# A nanobody against a Lar family restriction alleviation protein

The nanobody covers a patch of its target, a restriction alleviation protein of the Lar family, built from strand residues K9, I11, E26, Q44, G49 and D51 and loop residues N24 and L46. Both the structures and the effects on binding described here come from calculation, with no experiment behind them.

Target sequence: MDSNSKEKKLIINWLECDLCGSSNIEVTTTYGNPELLYAEDKCQCLGCGADGVIECDDGIAWANWYEEQSND

Starting nanobody: QVQLVESGGGLVQAGGSLRLSCAASGFSLAVWRMEWYRQAPGKEREGVAQLNILGHGTRYADSVKGRFTISRDNAKNTVYLQMNSLKPEDTAVYYCNVLVEVEELLLEDYWGQGTQVTVSA

Computed backbone of the complex, before any changes:
């Protein structure tokens, strides 16, 4: 069933932005849900705008943030 | 129903300024992010400016840094793009995009219809 083949955007509140500390993290995922994320799903901090990517290992998921956010 | 109405486009000479507006209505939940995109003929749509509402973070495409400023009227759900020192390369249809929480923990993007900006040499 391909009804969920579109990307969706979720707020994932158990993640944290390493740059600003916000728990308001947007994750873009095709198959994930608020309780289960996939490696390489993209994320962005809704507080400061930092971009990142989801990594998973040993049943644990976390966000890797690309760079420090600045006023540019 | 969510509605976005862009305005402020037009024809301007190089070096001039324009201010685009995008009025958002028809949603009952929080807006998390507001953005401007543009698309020139024969090119892919590209991001121009981004505003993260909670932290007041702003980001800009390298091609517009120092010339364009995104801002918001907190009381009106309206986002603006101040465009200064315009160049012919800025000619495009400009679209606003807002990220809205439509259900608990579920976000959706909404797009406006676009407004044409034409910068003559």
């Amino acid at each position: 069933m391909d009804s969920n083949s579109k990307e969706k955007k979720l707020i994932i509140n158990w993640l944290e932005c390493d740059l600003c500390g916000s728990s308001n993290i947007e994750v873009t995922t095709t198959y994930g849900n608020p309780e289960l994320l996939y490696a390489e799903d993209k994320c962005q901090c809704l507080g400061c705008g930092a971009d990142g990517v989801i990594e998973c290992d040993d049943g644990i998921a976390w966000a890797n943030w690309y760079e420090e956010q600045s006023n540019d | 129903q969510v509605q976005l109405v862009e305005s402020g486009g037009g024809l301007v000479q190089a070096g001039g300024s324009l201010r685009l507006s995008c009025a958002a209505s028809g949603f009952s939940l929080a807006v998390w992010r507001m953005e401007w995109y543009r698309q020139a003929p024969g090119k892919e749509r590209e991001g121009v400016a981004q505003l993260n509402i909670l932290g007041h973070g702003t980001r800009y495409a390298d091609s517009v840094k120092g010339r364009f400023t995104i801002s918001r009227d907190n009381a009106k759900n309206t986002v603006y793009l101040q465009m200064n020192s315009l160049k012919p390369e800025d000619t495009a249809v400009y679209y606003c995009n807002v990220l809205v929480e439509v259900e608990e923990l579920l976000l959706e993007d909404y797009w406006g219809q676009g407004t044409q900006v034409t910068v003559s040499a």

Numbering runs sequentially along each chain, without an antibody scheme. In the binder's CDR1 loop, W32 lies against target I11, N24 and L46, while R33 forms a salt bridge with target E26 and a hydrogen bond to Q44. CDR2 faces the target from L46 to D51, and CDR3 runs alongside target K9 to I11.

All swaps are in the binder. Each mutant is made from, and compared with, the template, the best design so far. Swaps carry forward only when their mutant becomes the template.

## The K9 strand and the L46 loop

Problem: What does N52D+L107N, with a swap each in CDR2 and CDR3, do to binding?

Solution: This mutant is predicted to bind far worse, and it has no reliable modelled pose. In the template, binder N52 rests on target L46 and hydrogen-bonds to its backbone. Binder L107 pairs backbone to backbone with target K9 and nestles among K9, I11 and E26. Aspartate lacks asparagine's side-chain hydrogen-bond donor, and asparagine lacks leucine's greasy surface, so either swap could be responsible.

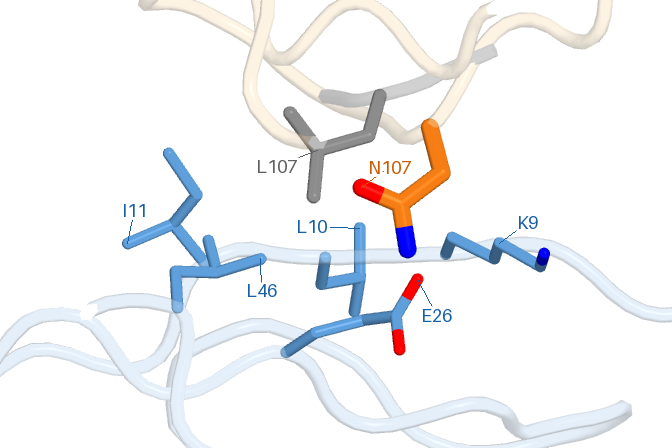
L107N laid onto the template's pose, with the old side chain gray, the new one orange, and target K9, L10, I11, E26 and L46 blue. Here and below, any dashes link polar atoms that lie close in one sampled model; some don't hold up in repeat predictions, and the text doesn't count them.

Problem: How does Q50N+N52L+L54M+D109N, mostly in CDR2, compare?

Solution: Predicted binding stays about the same. Binder L52 gives up the hydrogen bond but touches target L46 and C48, and N109 stays against target K9 without the salt bridge. Binder positions 50 and 54 offer little contact before or after. Binder H56 gains a backbone hydrogen bond with target G47 as R59 loses its packing against G49, so gains and losses may cancel.

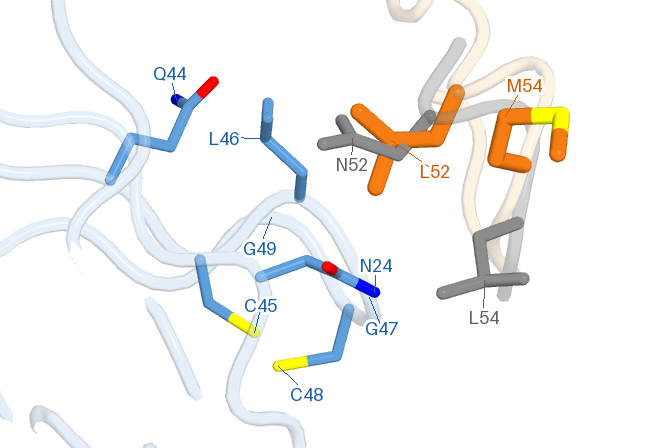
N52L and L54M near target N24 and Q44 through G49.

Problem: What follows from L107D alone, in CDR3?

Solution: The swap is predicted to impair binding severely, leaving no dependable pose. It replaces the leucine lying against target I11 with a carboxylate, close to the negatively charged target E26. Lost nonpolar contact and charge repulsion probably outweigh any attraction to target K9.

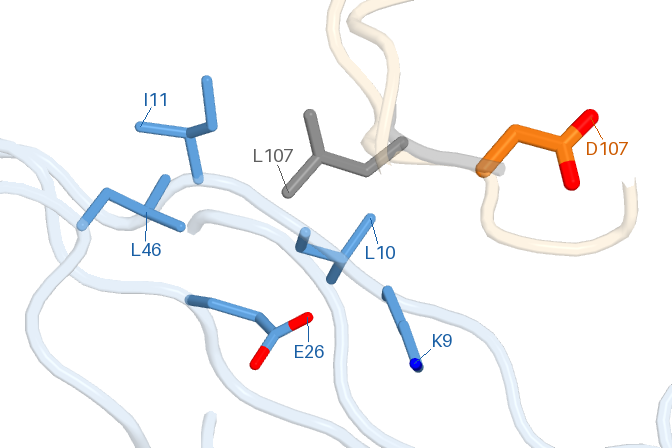
L107D laid onto the template's pose, with target K9, L10, I11, E26 and L46.

Problem: How does the CDR3 pair E101D+L107T fare?

Solution: It is predicted to bind much worse, and its position on the target is uncertain. Binder E101 only grazes target I11, so suspicion falls on threonine, which is shorter and more polar than the well-packed L107. The pair does not separate the two effects.

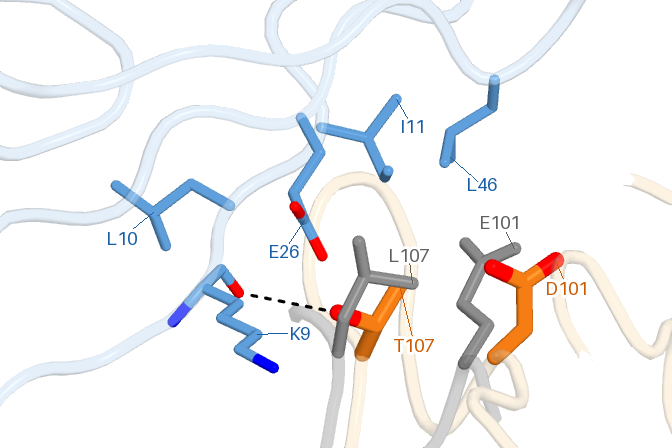
L107T and E101D with target K9, L10, I11, E26 and L46.

Problem: What comes of N52Y+G55R+L107V+D109G, split between CDR2 and CDR3?

Solution: There is little change in predicted binding. Binder V107 keeps the backbone pairing and the contacts with target K9 and I11 but no longer reaches E26, while G109 loses hold of K9. In CDR2, Y52 spreads over target Q44, L46, C48 and G49 and hydrogen-bonds to Q44. Binder R55 touches target C20 and G47, bonding to the C20 backbone, and binder L99 settles against target L46. These additions may offset the trimming of CDR3.

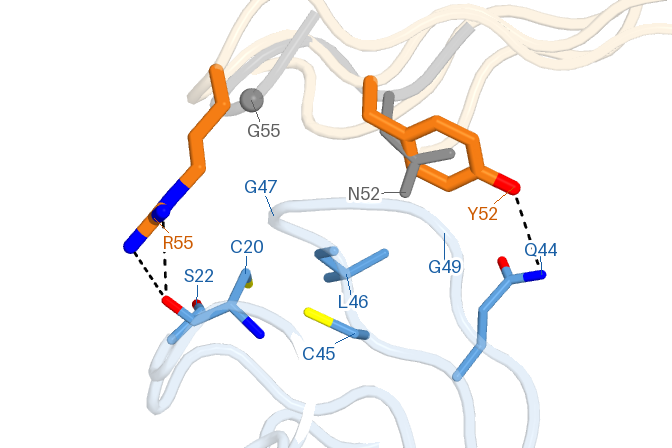
N52Y and G55R among target C20, S22, Q44, C45, L46, G47 and G49.

Problem: And N52S+L54R+L99Y+L107V, in the same two loops?

Solution: This combination is predicted to bind far worse, with no trustworthy pose. Valine at 107 was tolerated in the previous mutant, so its company matters. Serine offers target L46 less surface than asparagine does, and the bulkier R54 and Y99 replace binder leucines that only skim the target. Weaker packing or crowding is plausible, but no one swap can be blamed.

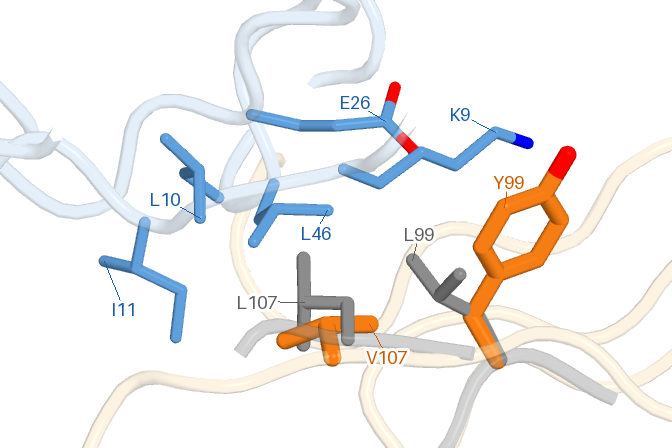
L107V and L99Y laid onto the template's pose, with target K9, L10, I11, E26 and L46.

Problem: What is the effect of L107F by itself?

Solution: Phenylalanine is predicted to impair binding greatly, and no convincing pose emerges. It is hydrophobic like leucine, but its broad, rigid ring may not fit among target K9, I11 and E26. Shape appears to matter here as well as greasiness.

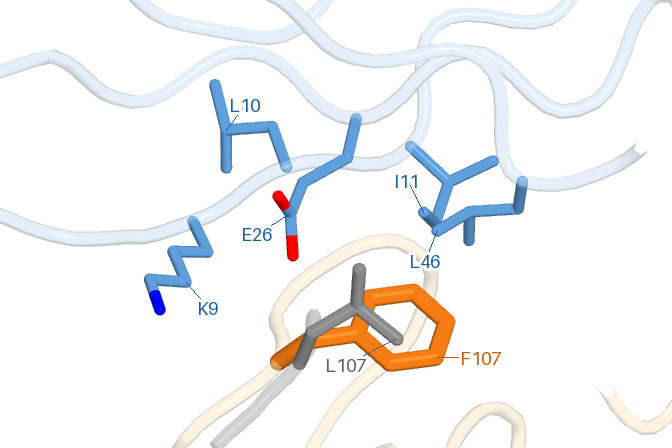
L107F beside target K9, L10, I11, E26 and L46.

Problem: What does D109N, late in CDR3, do alone?

Solution: The mutant is predicted to bind about as well as the template. Binder D109 lies against target K9 and forms a salt bridge with it, whereas neutral asparagine only brushes it. The bridge seems to contribute little, perhaps because water competes well for both charges.

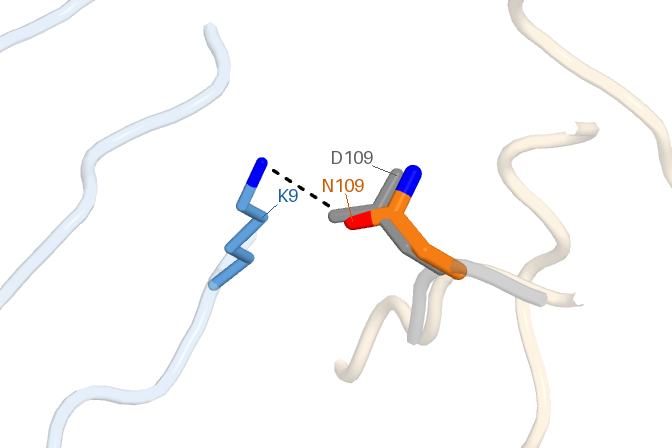
D109N next to target K9.

## Around I11, P34 and G47

Problem: How does L54I+L105H, in CDR2 and CDR3, compare?

Solution: It is predicted to bind better and becomes the template. Binder L105 pairs backbone to backbone with target I11 and rests against it. H105 keeps the pairing, adds a hydrogen bond to the I11 backbone and lies against target P34, as suits a ring with polar nitrogens. Binder position 54 goes from faint contact to no lasting contact, so histidine is the likelier contributor, though it is not tested alone.

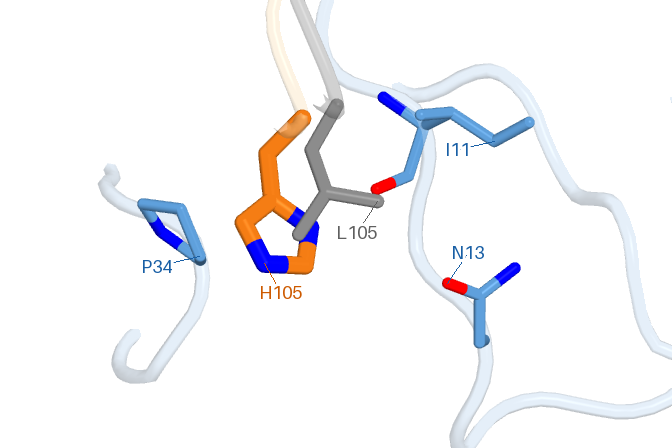
L105H with target I11, N13 and P34.

Problem: What does N52A+G55K+E101R+D109N do to this template?

Solution: These swaps are predicted to impair binding. Binder N52 sits against target L46 and G47 in this template, and the smaller alanine hardly reaches them. Binder G57 loses its backbone hydrogen bond with target G47, and R59 its packing against G49. The losses apparently outweigh binder K55 bonding to the backbones of target C20 and G47, and R101 meeting target I11. Binder N109 substitutes a hydrogen bond for the salt bridge to target K9.

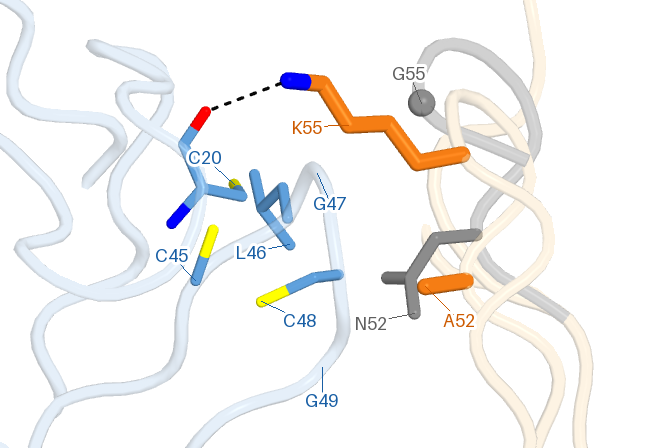
N52A and G55K near target C20 and C45 through G49.

Problem: What happens with H105L+L106F+L107Q+D109R, all in CDR3?

Solution: The mutant is predicted to bind far worse and cannot be placed with confidence. It removes the histidine that meets target I11 and P34, makes position 107 polar, and puts a positive charge near target K9. Binder L106, only lightly in contact, also grows. Since leucine at 105 is compatible with the starting pose, that reversal is unlikely to explain everything.

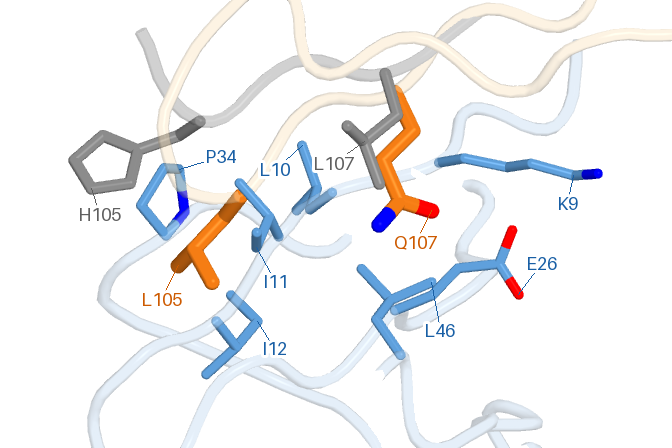
H105L and L107Q laid onto the template's pose, with target K9 through I12, E26, P34 and L46.

Problem: Where does L51I+N52L+H105V+D109N, spanning CDR2 and CDR3, stand?

Solution: It is predicted to bind worse. Binder V105 retains the backbone pairing with target I11 and the P34 contact, but cannot supply histidine's extra hydrogen bond. Binder L52 touches target L46 and C48 instead of L46 and G47, while binder G57 and R59 lose contacts with target G47 and G49. Binder N109 gives up the salt bridge, and position 51 stays off the interface. The cost may be shared between the loops.

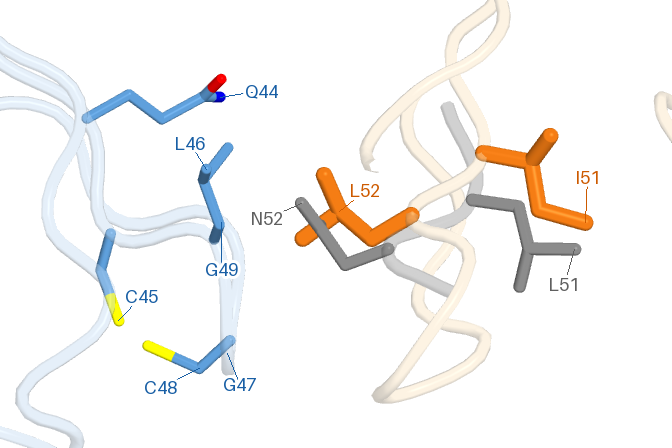
N52L and L51I beside target Q44 through G49.

## The stretch from Q44 to D51

Problem: What does the single CDR2 swap N52M do?

Solution: Methionine is predicted to improve binding, and the mutant becomes the template. Binder M52 keeps asparagine's contacts with target L46 and G47 and extends to G49. Glycines leave their backbone exposed, and a long, flexible, nonpolar side chain can plausibly settle across them while still touching the leucine.

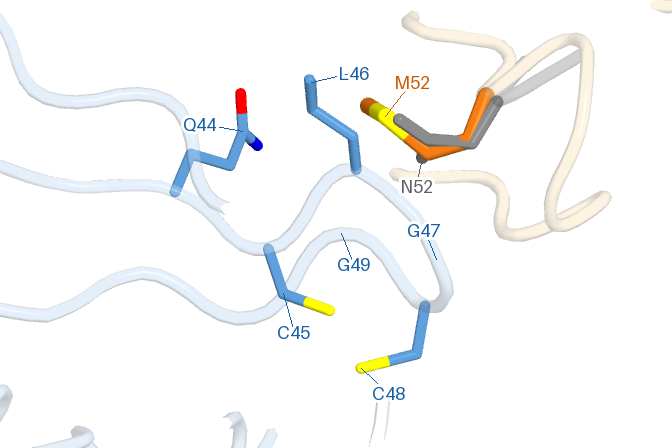
N52M with target Q44 through G49.

Problem: How does Q50R, also in CDR2, fare alone?

Solution: Predicted binding is essentially unchanged. Binder Q50 hydrogen-bonds to target Q44. R50 instead leans on Q44, bonds to the target G49 backbone and forms a salt bridge with target D51. However, binder R59 loses those same G49 and D51 bonds and turns to the target C48 backbone. One arginine seems largely to take over the other's job.

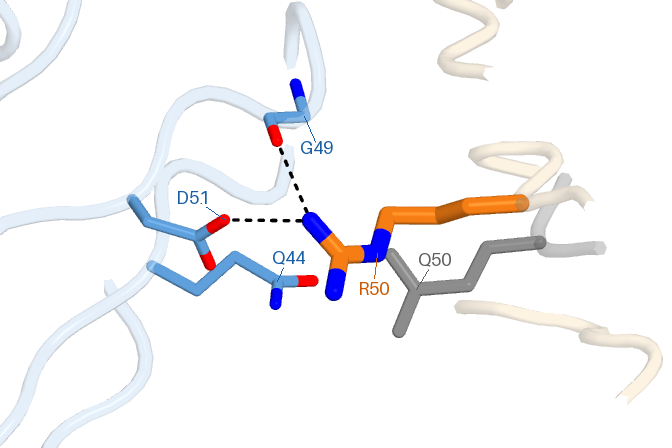
Q50R with target Q44, G49 and D51.

Problem: What about L29G+Q50R+G55N+E101Q, spread over all three CDRs?

Solution: This mutant is predicted to bind better, and it takes over as the template. Binder R50 now rests on target G49 and hydrogen-bonds to its backbone and to target N71, leaving D51 to binder R59. Binder N55 reaches target C48, and the uncharged Q101 lies against target I11, which glutamate only grazed. Position 29 has no lasting contact either way.

Binder I54, Y60 and L107 gain contacts with target G47, D72 and L46 respectively, while some other CDR2 contacts with G47 and G49 disappear. Because Q50R alone made little difference, the gain probably needs one or more of its companions.

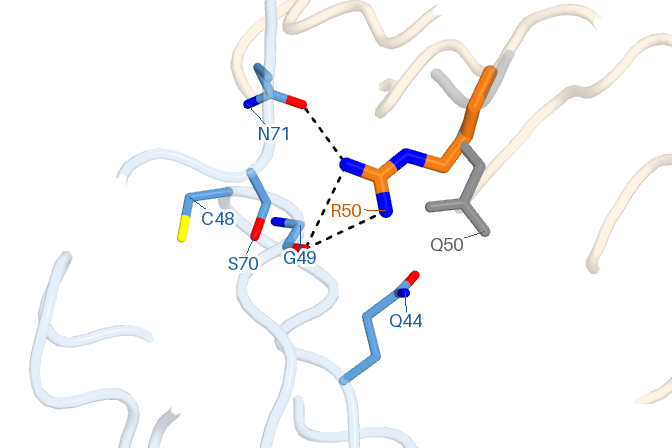
Q50R with target Q44, C48, G49, S70 and N71.

## CDR3 along the I11 strand

Problem: What results from R50S+Q101V+H105M+L107I, mostly in CDR3?

Solution: It is predicted to impair binding sharply, and no reliable pose remains. Serine is probably too short for the bonds binder R50 makes to target G49 and N71, and methionine lacks histidine's hydrogen-bonding ring. Valine and isoleucine branch close to the backbone, which may alter how positions 101 and 107 meet target I11. The individual costs are unknown.

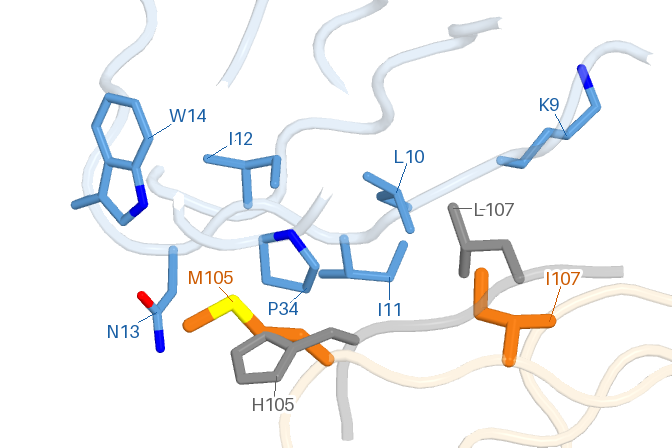
H105M and L107I beside target K9 through W14 and P34.

Problem: How does I54V+L99V+Q101P+L106P, also mostly in CDR3, compare?

Solution: The mutant is predicted to bind much worse, without a dependable pose. Binder I54 touches target G47 and Q101 touches I11, while L99 and L106 make only glancing contact. The valines remove some bulk, but the prolines are stronger suspects. Proline restricts the backbone, and position 106 sits between the binder residues that pair with target I11 and K9.

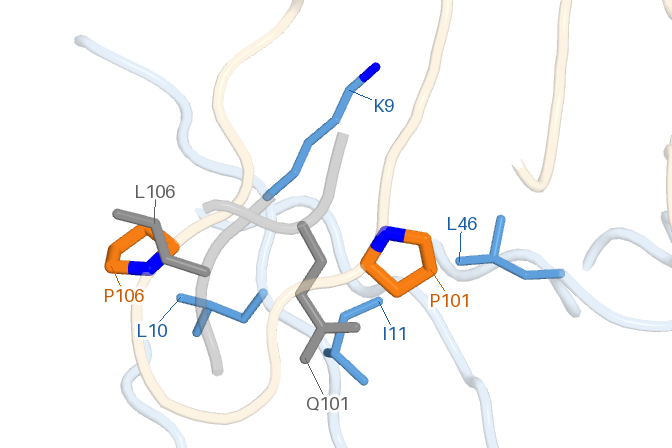
L106P and Q101P with target K9, L10, I11 and L46.

Problem: What does H105W do alone, in CDR3?

Solution: Tryptophan leaves predicted binding about level. It preserves the backbone pairing with target I11 and the P34 contact, and trades histidine's extra hydrogen bond for contact with target I12 and N13. Binder D109 moves against target K9 as L107 leaves target L46. The wider ring may roughly repay the lost bond.

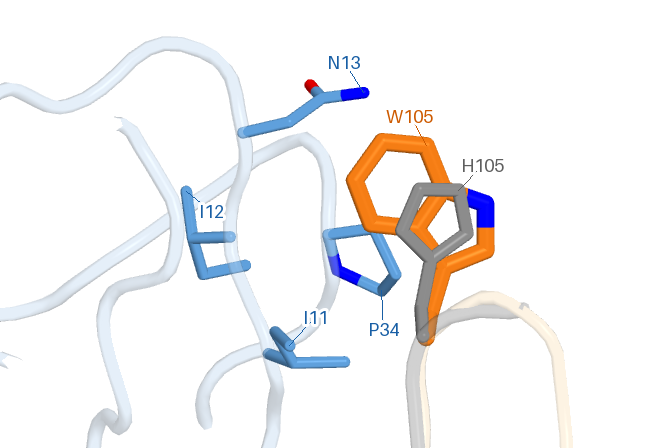
H105W with target I11, I12, N13 and P34.

## The whole interface

The best design carries L29G+Q50R+N52M+L54I+G55N+E101Q+L105H. It is predicted to bind far better than the starting nanobody, and its interface is modelled with confidence.

Final nanobody: QVQLVESGGGLVQAGGSLRLSCAASGFSGAVWRMEWYRQAPGKEREGVARLMIINHGTRYADSVKGRFTISRDNAKNTVYLQMNSLKPEDTAVYYCNVLVQVEEHLLEDYWGQGTQVTVSA

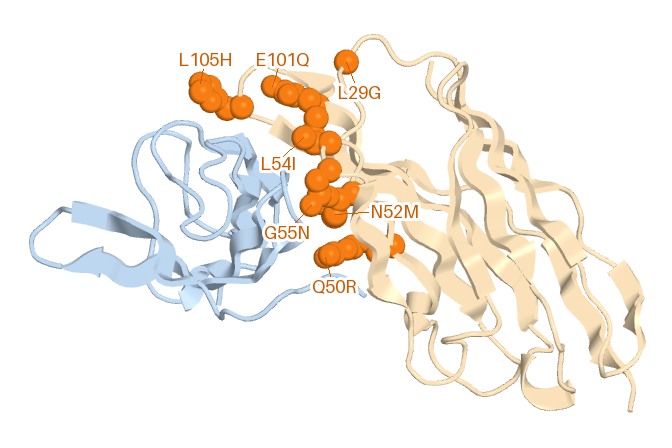
The final complex, with the target pale blue, the binder pale orange and the side chains that differ from the start as orange spheres.

The predictions favor a CDR3 that pairs with the target backbone at K9 and I11, through binder positions 107 and 105. Leucine is the preferred residue at 107. Aspartate and phenylalanine each do badly alone, every mutant with a polar residue there fares poorly, and valine is tolerated in only one combination. At 105, a ring that reaches target P34 is favored, with histidine and tryptophan about equal. Prolines in this loop look best avoided, whereas the charge at 109 appears dispensable.

In CDR2, the predictions favor methionine at 52, lying across target L46 and G49; mutants with alanine, serine or aspartate there all fall behind, though none isolates the swap. Binder R59 pairs with target D51, and R50 bonds to target G49 and N71 but brings no clear gain alone. Binder T58 and framework residues Y60 and K65 engage target D72. They and the CDR1 residues W32 and R33 are never swapped, so the case for keeping them rests on their modelled contacts.